Side-chain substitutions in a minibinder against a phage protein

The starting design was a 75-residue minibinder that lay against its target, a phage protein, with one helix making most of the contacts and a second alongside it.

The target sequence: MGVTLEELEKCFNEAVNEEAEYVAVQIEMDGFPSDEVIINDKHNIDSKLAYYKKTYNEDLEHRYTPGICIVGFAYGY

The starting binder: SSLREKAIKLFEGIISFIPKALAIIEEYLVNIEESKKTSKKEFKRDTKDLASFIERFLKTLREKIEEFIEVVKQL

Predicted starting complex, target first:
């Protein structure tokens, strides 16, 4: 499984098609002992996908802040 | 390397840590703006999660500062 913006977008699109309740995005911060898990509820999926595409590059590194990256994502019910 | 170099690197690490936390806070605030409009349950969860992150960030920041202070005391 690749951790790329393309795969993240695919996950969000699948979540919409499957009528998932949320998409969880796991974010690693350099120097912090644990990853953050951000819950994006279904009514926010379109806006948050746009946010991630604007804010993270193709390799899911934060465009403006070194040491922040998305390391995983999945949808759920 | 010397204790001086170690102290400088620890301080640089502390300074660089802050903008990383601000990026995470910003992402939580994006969620809170949406959940505030749509669901009291989601708004409560999102604000609790942000508060939890800030608490954990401050704890980690304190630990980095304490490590820095211990090195400075040995100069």
């Amino acid at each position: 499984m690749g951790v790329t913006l393309e795969e993240l977008e695919k996950c969000f699109n699948e979540a919409v098609n499957e009528e998932a309740e949320y998409v969880a995005v796991q974010i690693e911060m350099d120097g912090f002992p644990s990853d953050e898990v951000i819950i994006n509820d279904k009514h926010n999926i379109d806006s948050k996908l746009a946010y991630y595409k604007k804010t993270y590059n193709e390799d899911l590194e934060h465009r403006y802040t070194p040491g922040i990256c998305i390391v995983g994502f999945a949808y759920g019910y | 390397s010397s204790l001086r170099e170690k102290a400088i690197k620890l301080f640089e690490g502390i300074i660089s840590f802050i903008p990383k936390a601000l990026a995470i806070i910003e992402e939580y605030l994006v969620n809170i703006e949406e959940s505030k409009k749509t669901s009291k349950k989601e708004f409560k969860r999102d604000t609790k999660d942000l508060a939890s992150f800030i608490e954990r960030f401050l704890k980690t920041l304190r630990e980095k500062i304490e490590e820095f202070i211990e090195v400075v005391k040995q100069l």

Both helices met an oily patch around the target's M29 and F32. From there, the first ran past the target's I38 and K48 toward a polar region around D41 and N44. All structures and binding effects here were computed, and only experiments could confirm them. Each variant was compared with the parent sequence, meaning the best design up to that point.

We begin in the first helix with K to G at position 20 and Y to F at position 28, a pair predicted to be deleterious. Lysine had rested against the target's M29, D30 and I68, whereas glycine hardly reached the surface. Phenylalanine still met the target's I38 but lacked the hydroxyl that had bonded to E36. Either loss could have mattered, as could glycine's tendency to loosen helices.

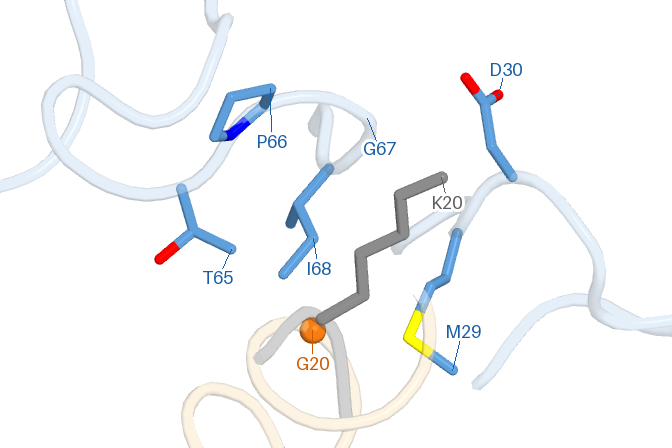
K to G at position 20 near target M29, D30 and I68, with the old side chain gray, the new orange and target residues blue. Throughout, dashed lines are the polar contacts of just the one model drawn; some don't hold up in repeat predictions, and the text doesn't count them.

Next came I to V at position 24 with Y to D at position 28, and the prediction was deleterious. The smaller valine touched the target's M29 instead of I27 and I68. Aspartate replaced a hydrogen bond to the target's E36 with a probably repulsive negative charge.

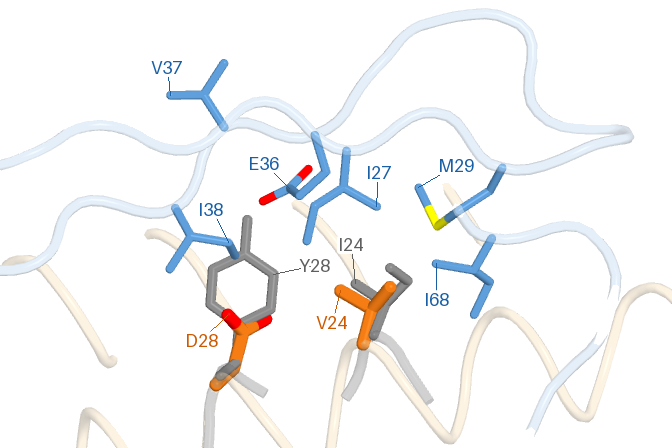
I to V at position 24 and Y to D at position 28, near target I27, M29 and E36.

F to E at position 17 with P to T at position 19 was predicted to be neutral. Glutamate gave up the target's M29 and G31 but kept F32, while threonine, like proline, only grazed T65. The aromatic ring seemed dispensable.

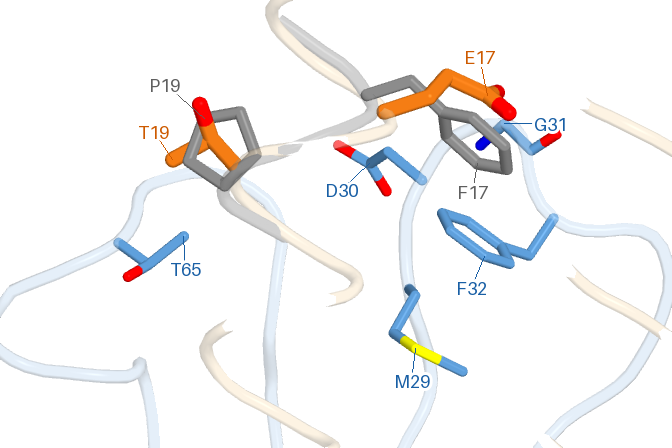
F to E at position 17 and P to T at position 19, near target F32 and T65.

On its own, K to I at position 20 was predicted to be beneficial. Isoleucine retained the target's M29, D30 and I68 and added F32 and G67, suggesting that a branched hydrocarbon suited this largely nonpolar patch better than a flexible, charged chain. This variant became the parent sequence.

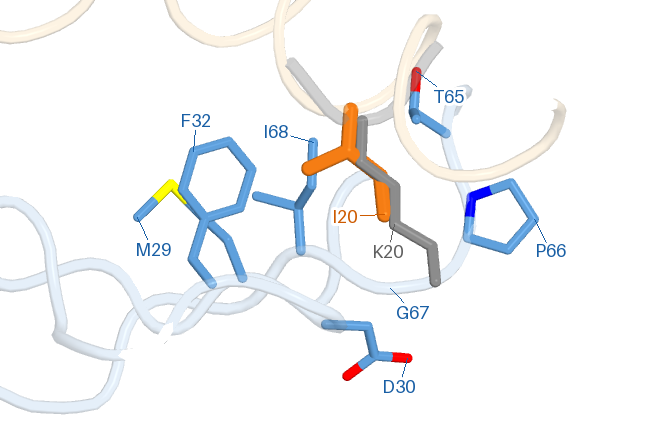
K to I at position 20, near target M29, F32 and I68.

For K to E at position 9 with E to D at position 27, the predicted effect was beneficial, and both were carried forward. Position 9 had no stable contact either way. Aspartate kept the salt bridge to the target's K48, the hydrogen bond to Y52 and the packing against I38 and Y51. The shorter acid may have fitted more comfortably, but neither substitution was tested alone.

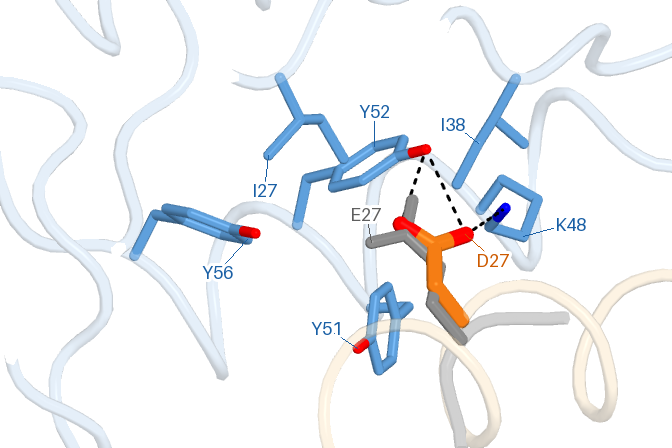
E to D at position 27, near target K48, Y51 and Y52.

I to Y at position 20 was computed to be deleterious. The ring picked up the target's T65 but lost F32, so it perhaps fitted the patch less neatly than isoleucine.

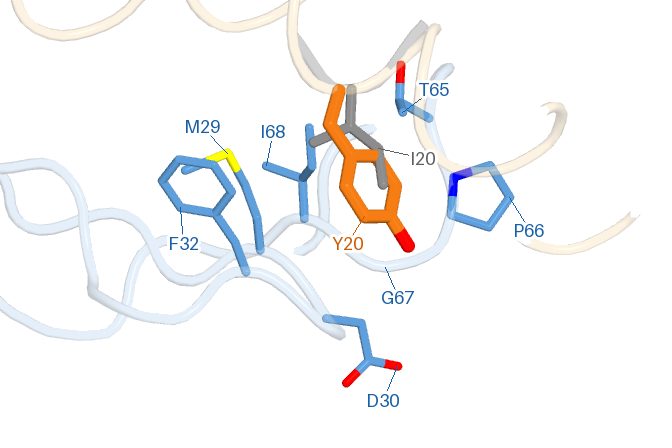
I to Y at position 20, near target M29, F32 and T65.

Farther along, E to T at position 34 gave a neutral prediction. Glutamate had leaned on the target's N44 and S47; threonine let go of S47 and hydrogen-bonded to N44, apparently an even trade.

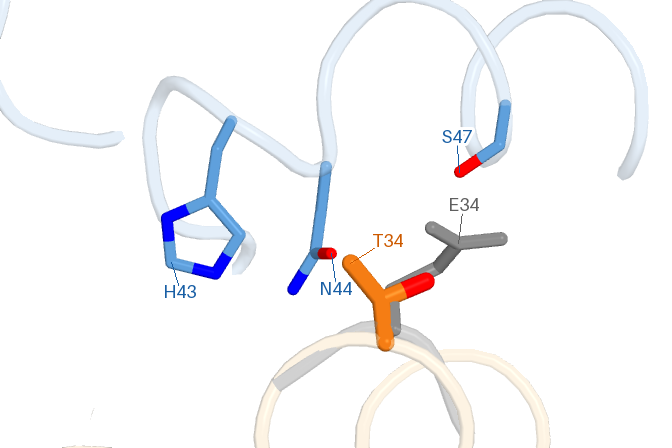
E to T at position 34, near target N44 and S47.

Combining I to Y at position 20 with I to R at position 24 was predicted to be deleterious. Tyrosine again lost the target's F32, though it bonded to the D30 backbone. Arginine left the target's nonpolar I27 and M29 for a salt bridge with E36, while the binder's Y28 lost its hold on that same glutamate. Since tyrosine alone had been unfavorable, arginine's share was unclear.

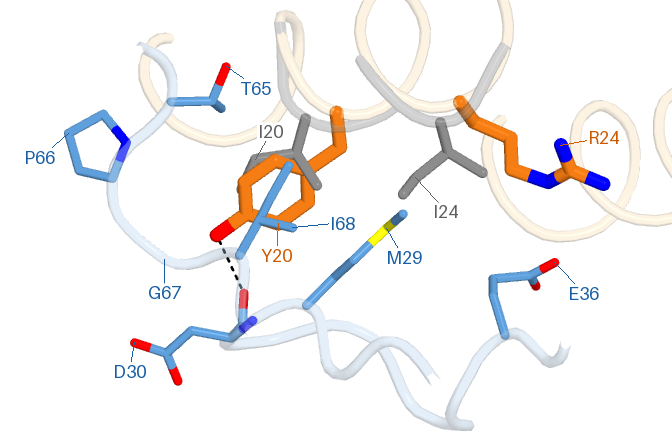
I to Y at position 20 and I to R at position 24, near target M29, D30 and E36.

With F to S at position 17 and Y to K at position 28, the modelled effect was neutral. Serine still touched the target's F32. Lysine preserved tyrosine's packing against the target's E36 and I38, and its salt bridge to E36 plausibly stood in for the old hydrogen bond.

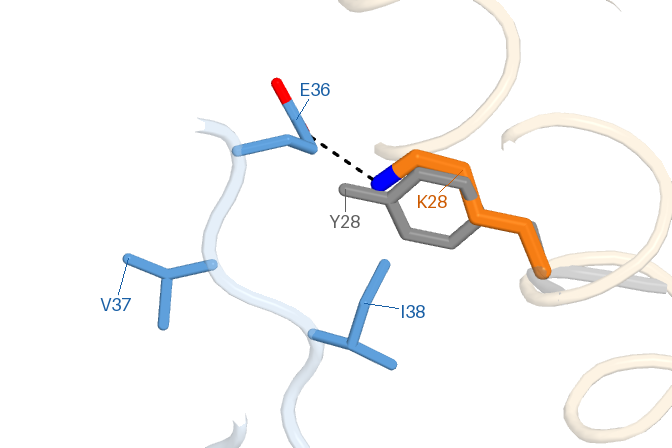
Y to K at position 28, near target E36 and I38.

A charge reversal, E to R at position 26, was predicted to be neutral. Contact with the target's Y51 faded, suggesting that little depended on this position.

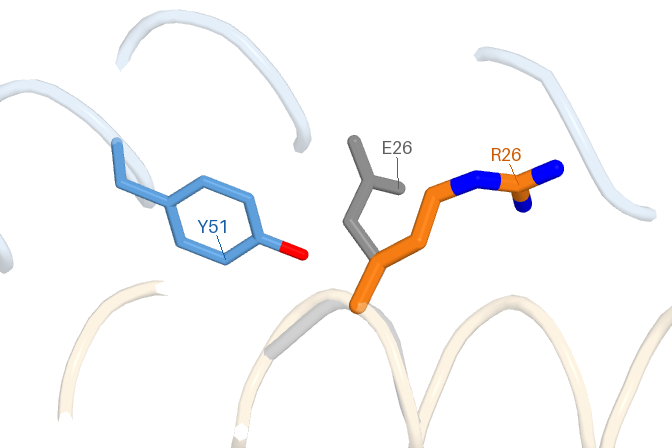
E to R at position 26, near target Y51.

E to N at position 34 came out neutral in the prediction. Asparagine hydrogen-bonded to the target's N44 and S47, where glutamate had simply rested. Such bonds may gain little on a surface that water can also satisfy.

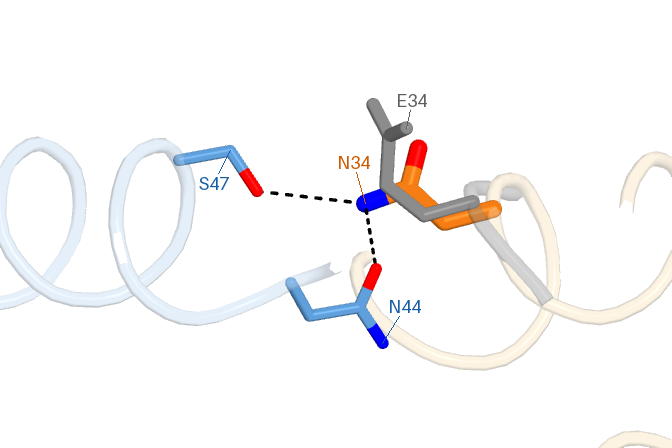
E to N at position 34, near target N44 and S47.

The expected effect of V to T at position 30 was neutral. Threonine, similar in shape to valine, stayed against the target's K48 and Y51, and its added hydrogen bond to K48 brought no evident advantage.

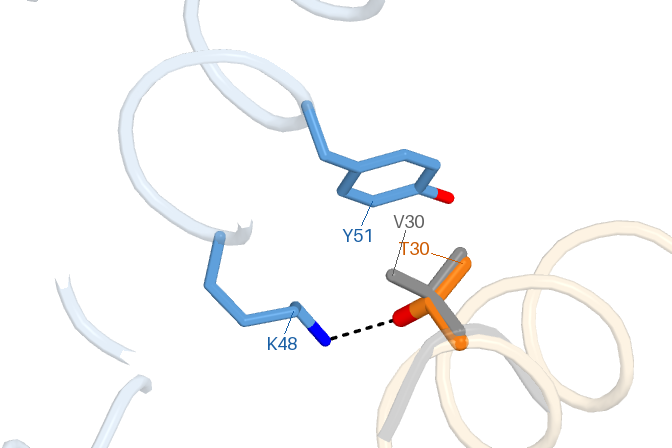
V to T at position 30, near target K48 and Y51.

Y to K at position 28 with N to W at position 31 was predicted to be strongly deleterious. Asparagine had hydrogen-bonded to the target's I39 backbone and to N40, N44 and K48. Tryptophan lost that whole network and lay against I38, K48 and Y51. Lysine again paired with the target's E36 and had been tolerated in an earlier combination, making tryptophan the likelier cause, though it was not tested alone.

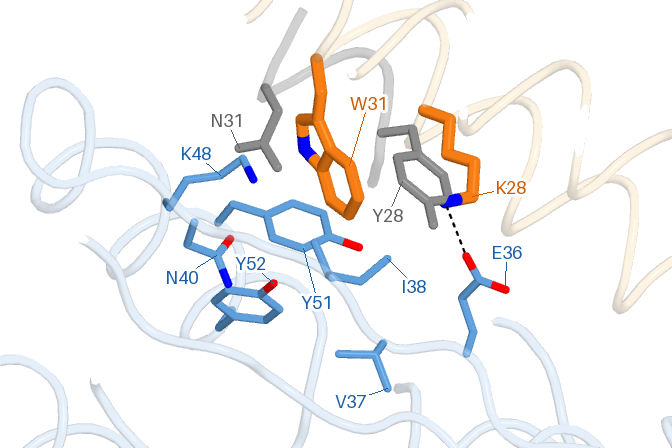
N to W at position 31 and Y to K at position 28, near target E36, I38, N40 and K48.

One substitution in each helix, T to Y at position 38 and K to A at position 64, yielded a neutral prediction. Tyrosine made fuller contact with the target's H43, while alanine lost lysine's contact with G31. These peripheral effects may have been small or may have cancelled.

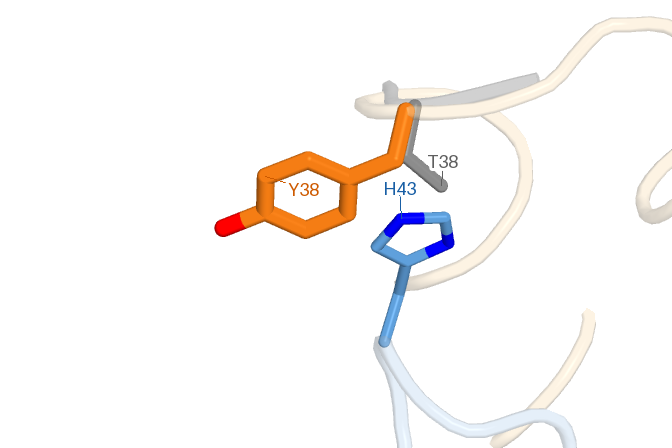
T to Y at position 38, near target H43.

A to V at position 23 together with N to R at position 31 was computed to be deleterious. Valine extended alanine's contact with the target's H62 to T65 and I68. Arginine, however, kept only the bond to the target's I39 backbone, again suggesting that asparagine's compact network was hard to replace.

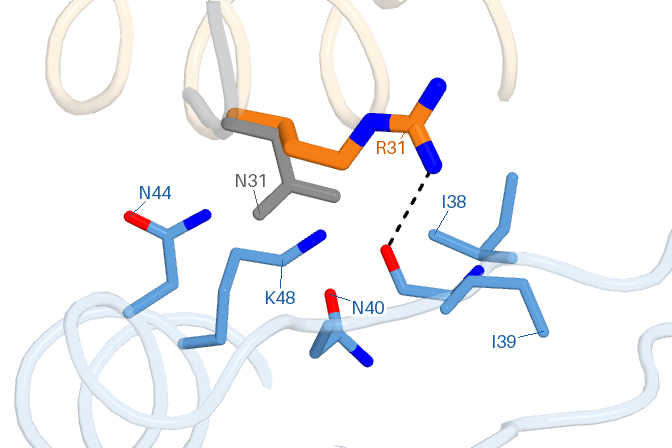
N to R at position 31, near target I39, N40, N44 and K48.

For E to D at position 34 with D to Y at position 46, the prediction was neutral. The shortened acid bonded to the target's S47, and tyrosine replaced a like-charge encounter with the target's D41 by hydrogen bonds to D41 and N44. Meanwhile, the binder's N31 lost its bonds to the target's I39 and K48, possibly offsetting those gains.

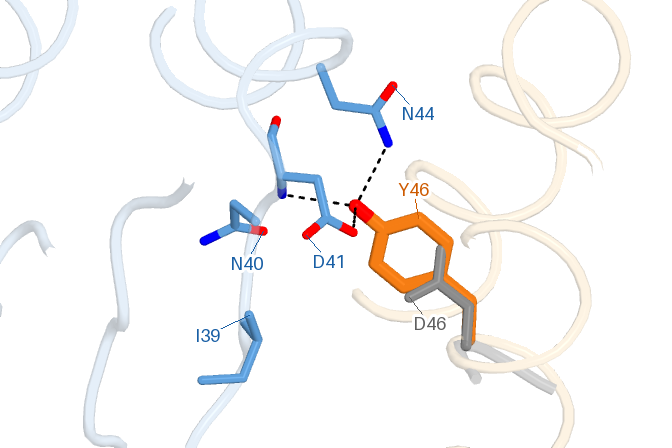
D to Y at position 46, near target D41 and N44.

F to Y at position 17 with S to Q at position 35 was predicted to be deleterious. Tyrosine kept the target's G31 and F32, and glutamine bonded to D41 where serine had only brushed N44. The binder's K64 slipped off the target's G31, but the contacts offered no clear explanation.

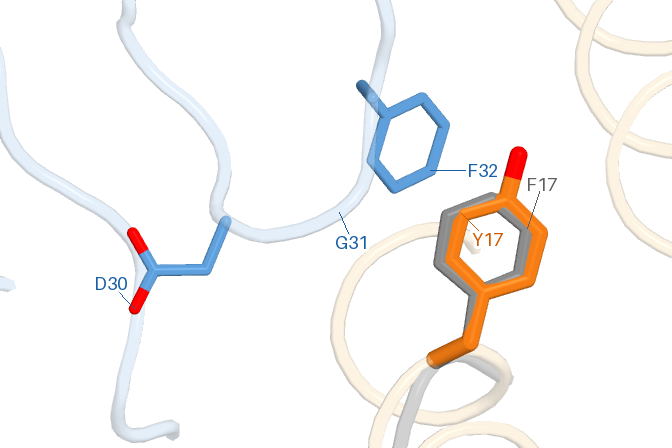
F to Y at position 17, near target G31 and F32.

Pairing P to A at position 19 with E to S at position 42 was predicted to be beneficial, and both entered the parent sequence. In the second helix, serine offered the target's D41 a hydrogen bond in place of a neighboring negative charge, and the binder's D46 no longer sat close to that acid. Alanine, like proline, only skimmed the target's T65, but it generally suits helices better. Reduced repulsion, a steadier helix or both could have contributed.

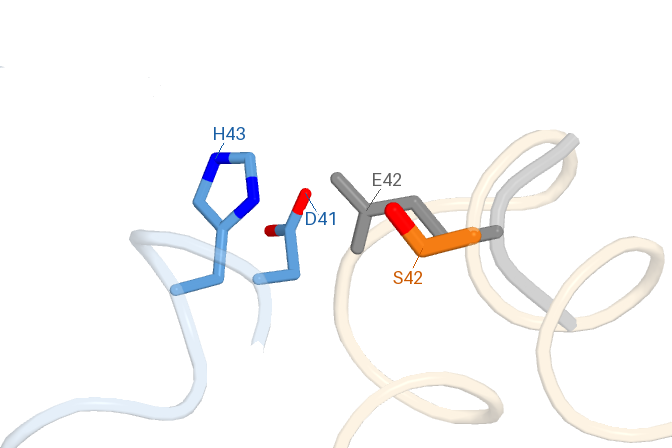
E to S at position 42, near target D41 and H43.

D to H at position 27 with N to H at position 31 drew a deleterious prediction. The first histidine kept the bond to the target's Y52 but lost the K48 salt bridge. The second held the target's I39 backbone but no longer bonded to N40 or N44. Both rings made packing contacts, which apparently could not replace the polar ones.

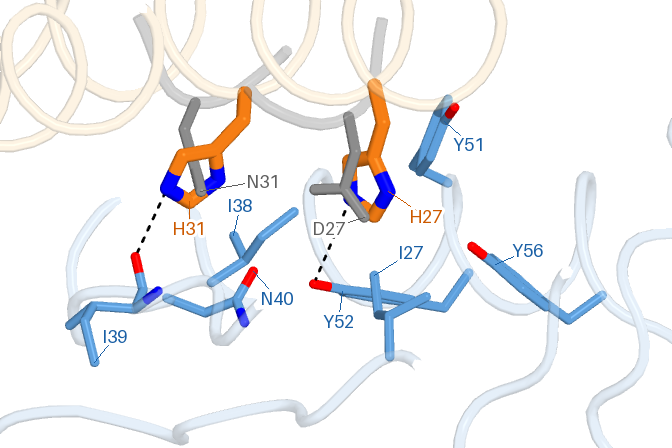
D to H at position 27 and N to H at position 31, near target I39, N40 and Y52.

The best design overall therefore carried K to E at position 9, P to A at position 19, K to I at position 20, E to D at position 27 and E to S at position 42. Together they were predicted to be strongly beneficial relative to the start, and the interface was modelled with confidence.

The final sequence: SSLREKAIELFEGIISFIAIALAIIEDYLVNIEESKKTSKKSFKRDTKDLASFIERFLKTLREKIEEFIEVVKQL

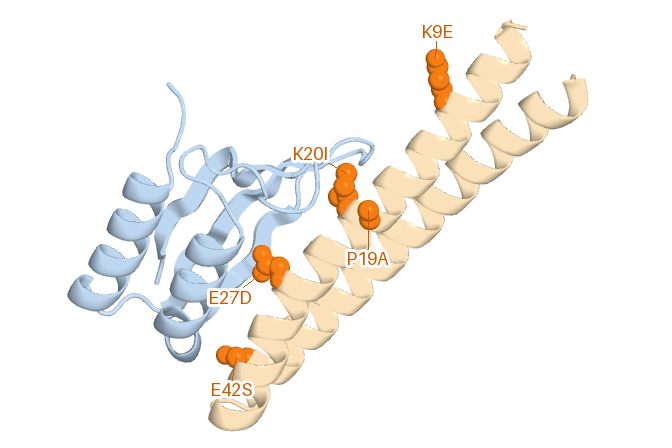
The final complex, with the target pale blue, the binder pale orange and side chains that differ from the start as orange spheres.

So what did this target want? At the center, the predictions favored asparagine at binder position 31, bonding to the target's I39, N40 and N44, and aspartate at position 27, facing K48 and Y52. On the oily patch they favored isoleucine at position 20, the only gain traced to a single substitution, and, less certainly, isoleucine at position 24. Position 28 seemed to need a partner for the target's E36, such as tyrosine or lysine, and position 42 appeared to suit a small, uncharged hydrogen-bonding residue. Binder positions 26, 30 and 34 tolerated the substitutions tried.

The predictions argued against tyrosine at position 20 and, on the evidence of paired substitutions, against glycine there, bulky residues at position 31, and acids at positions 28 and 42, where they faced the target's own negative charges.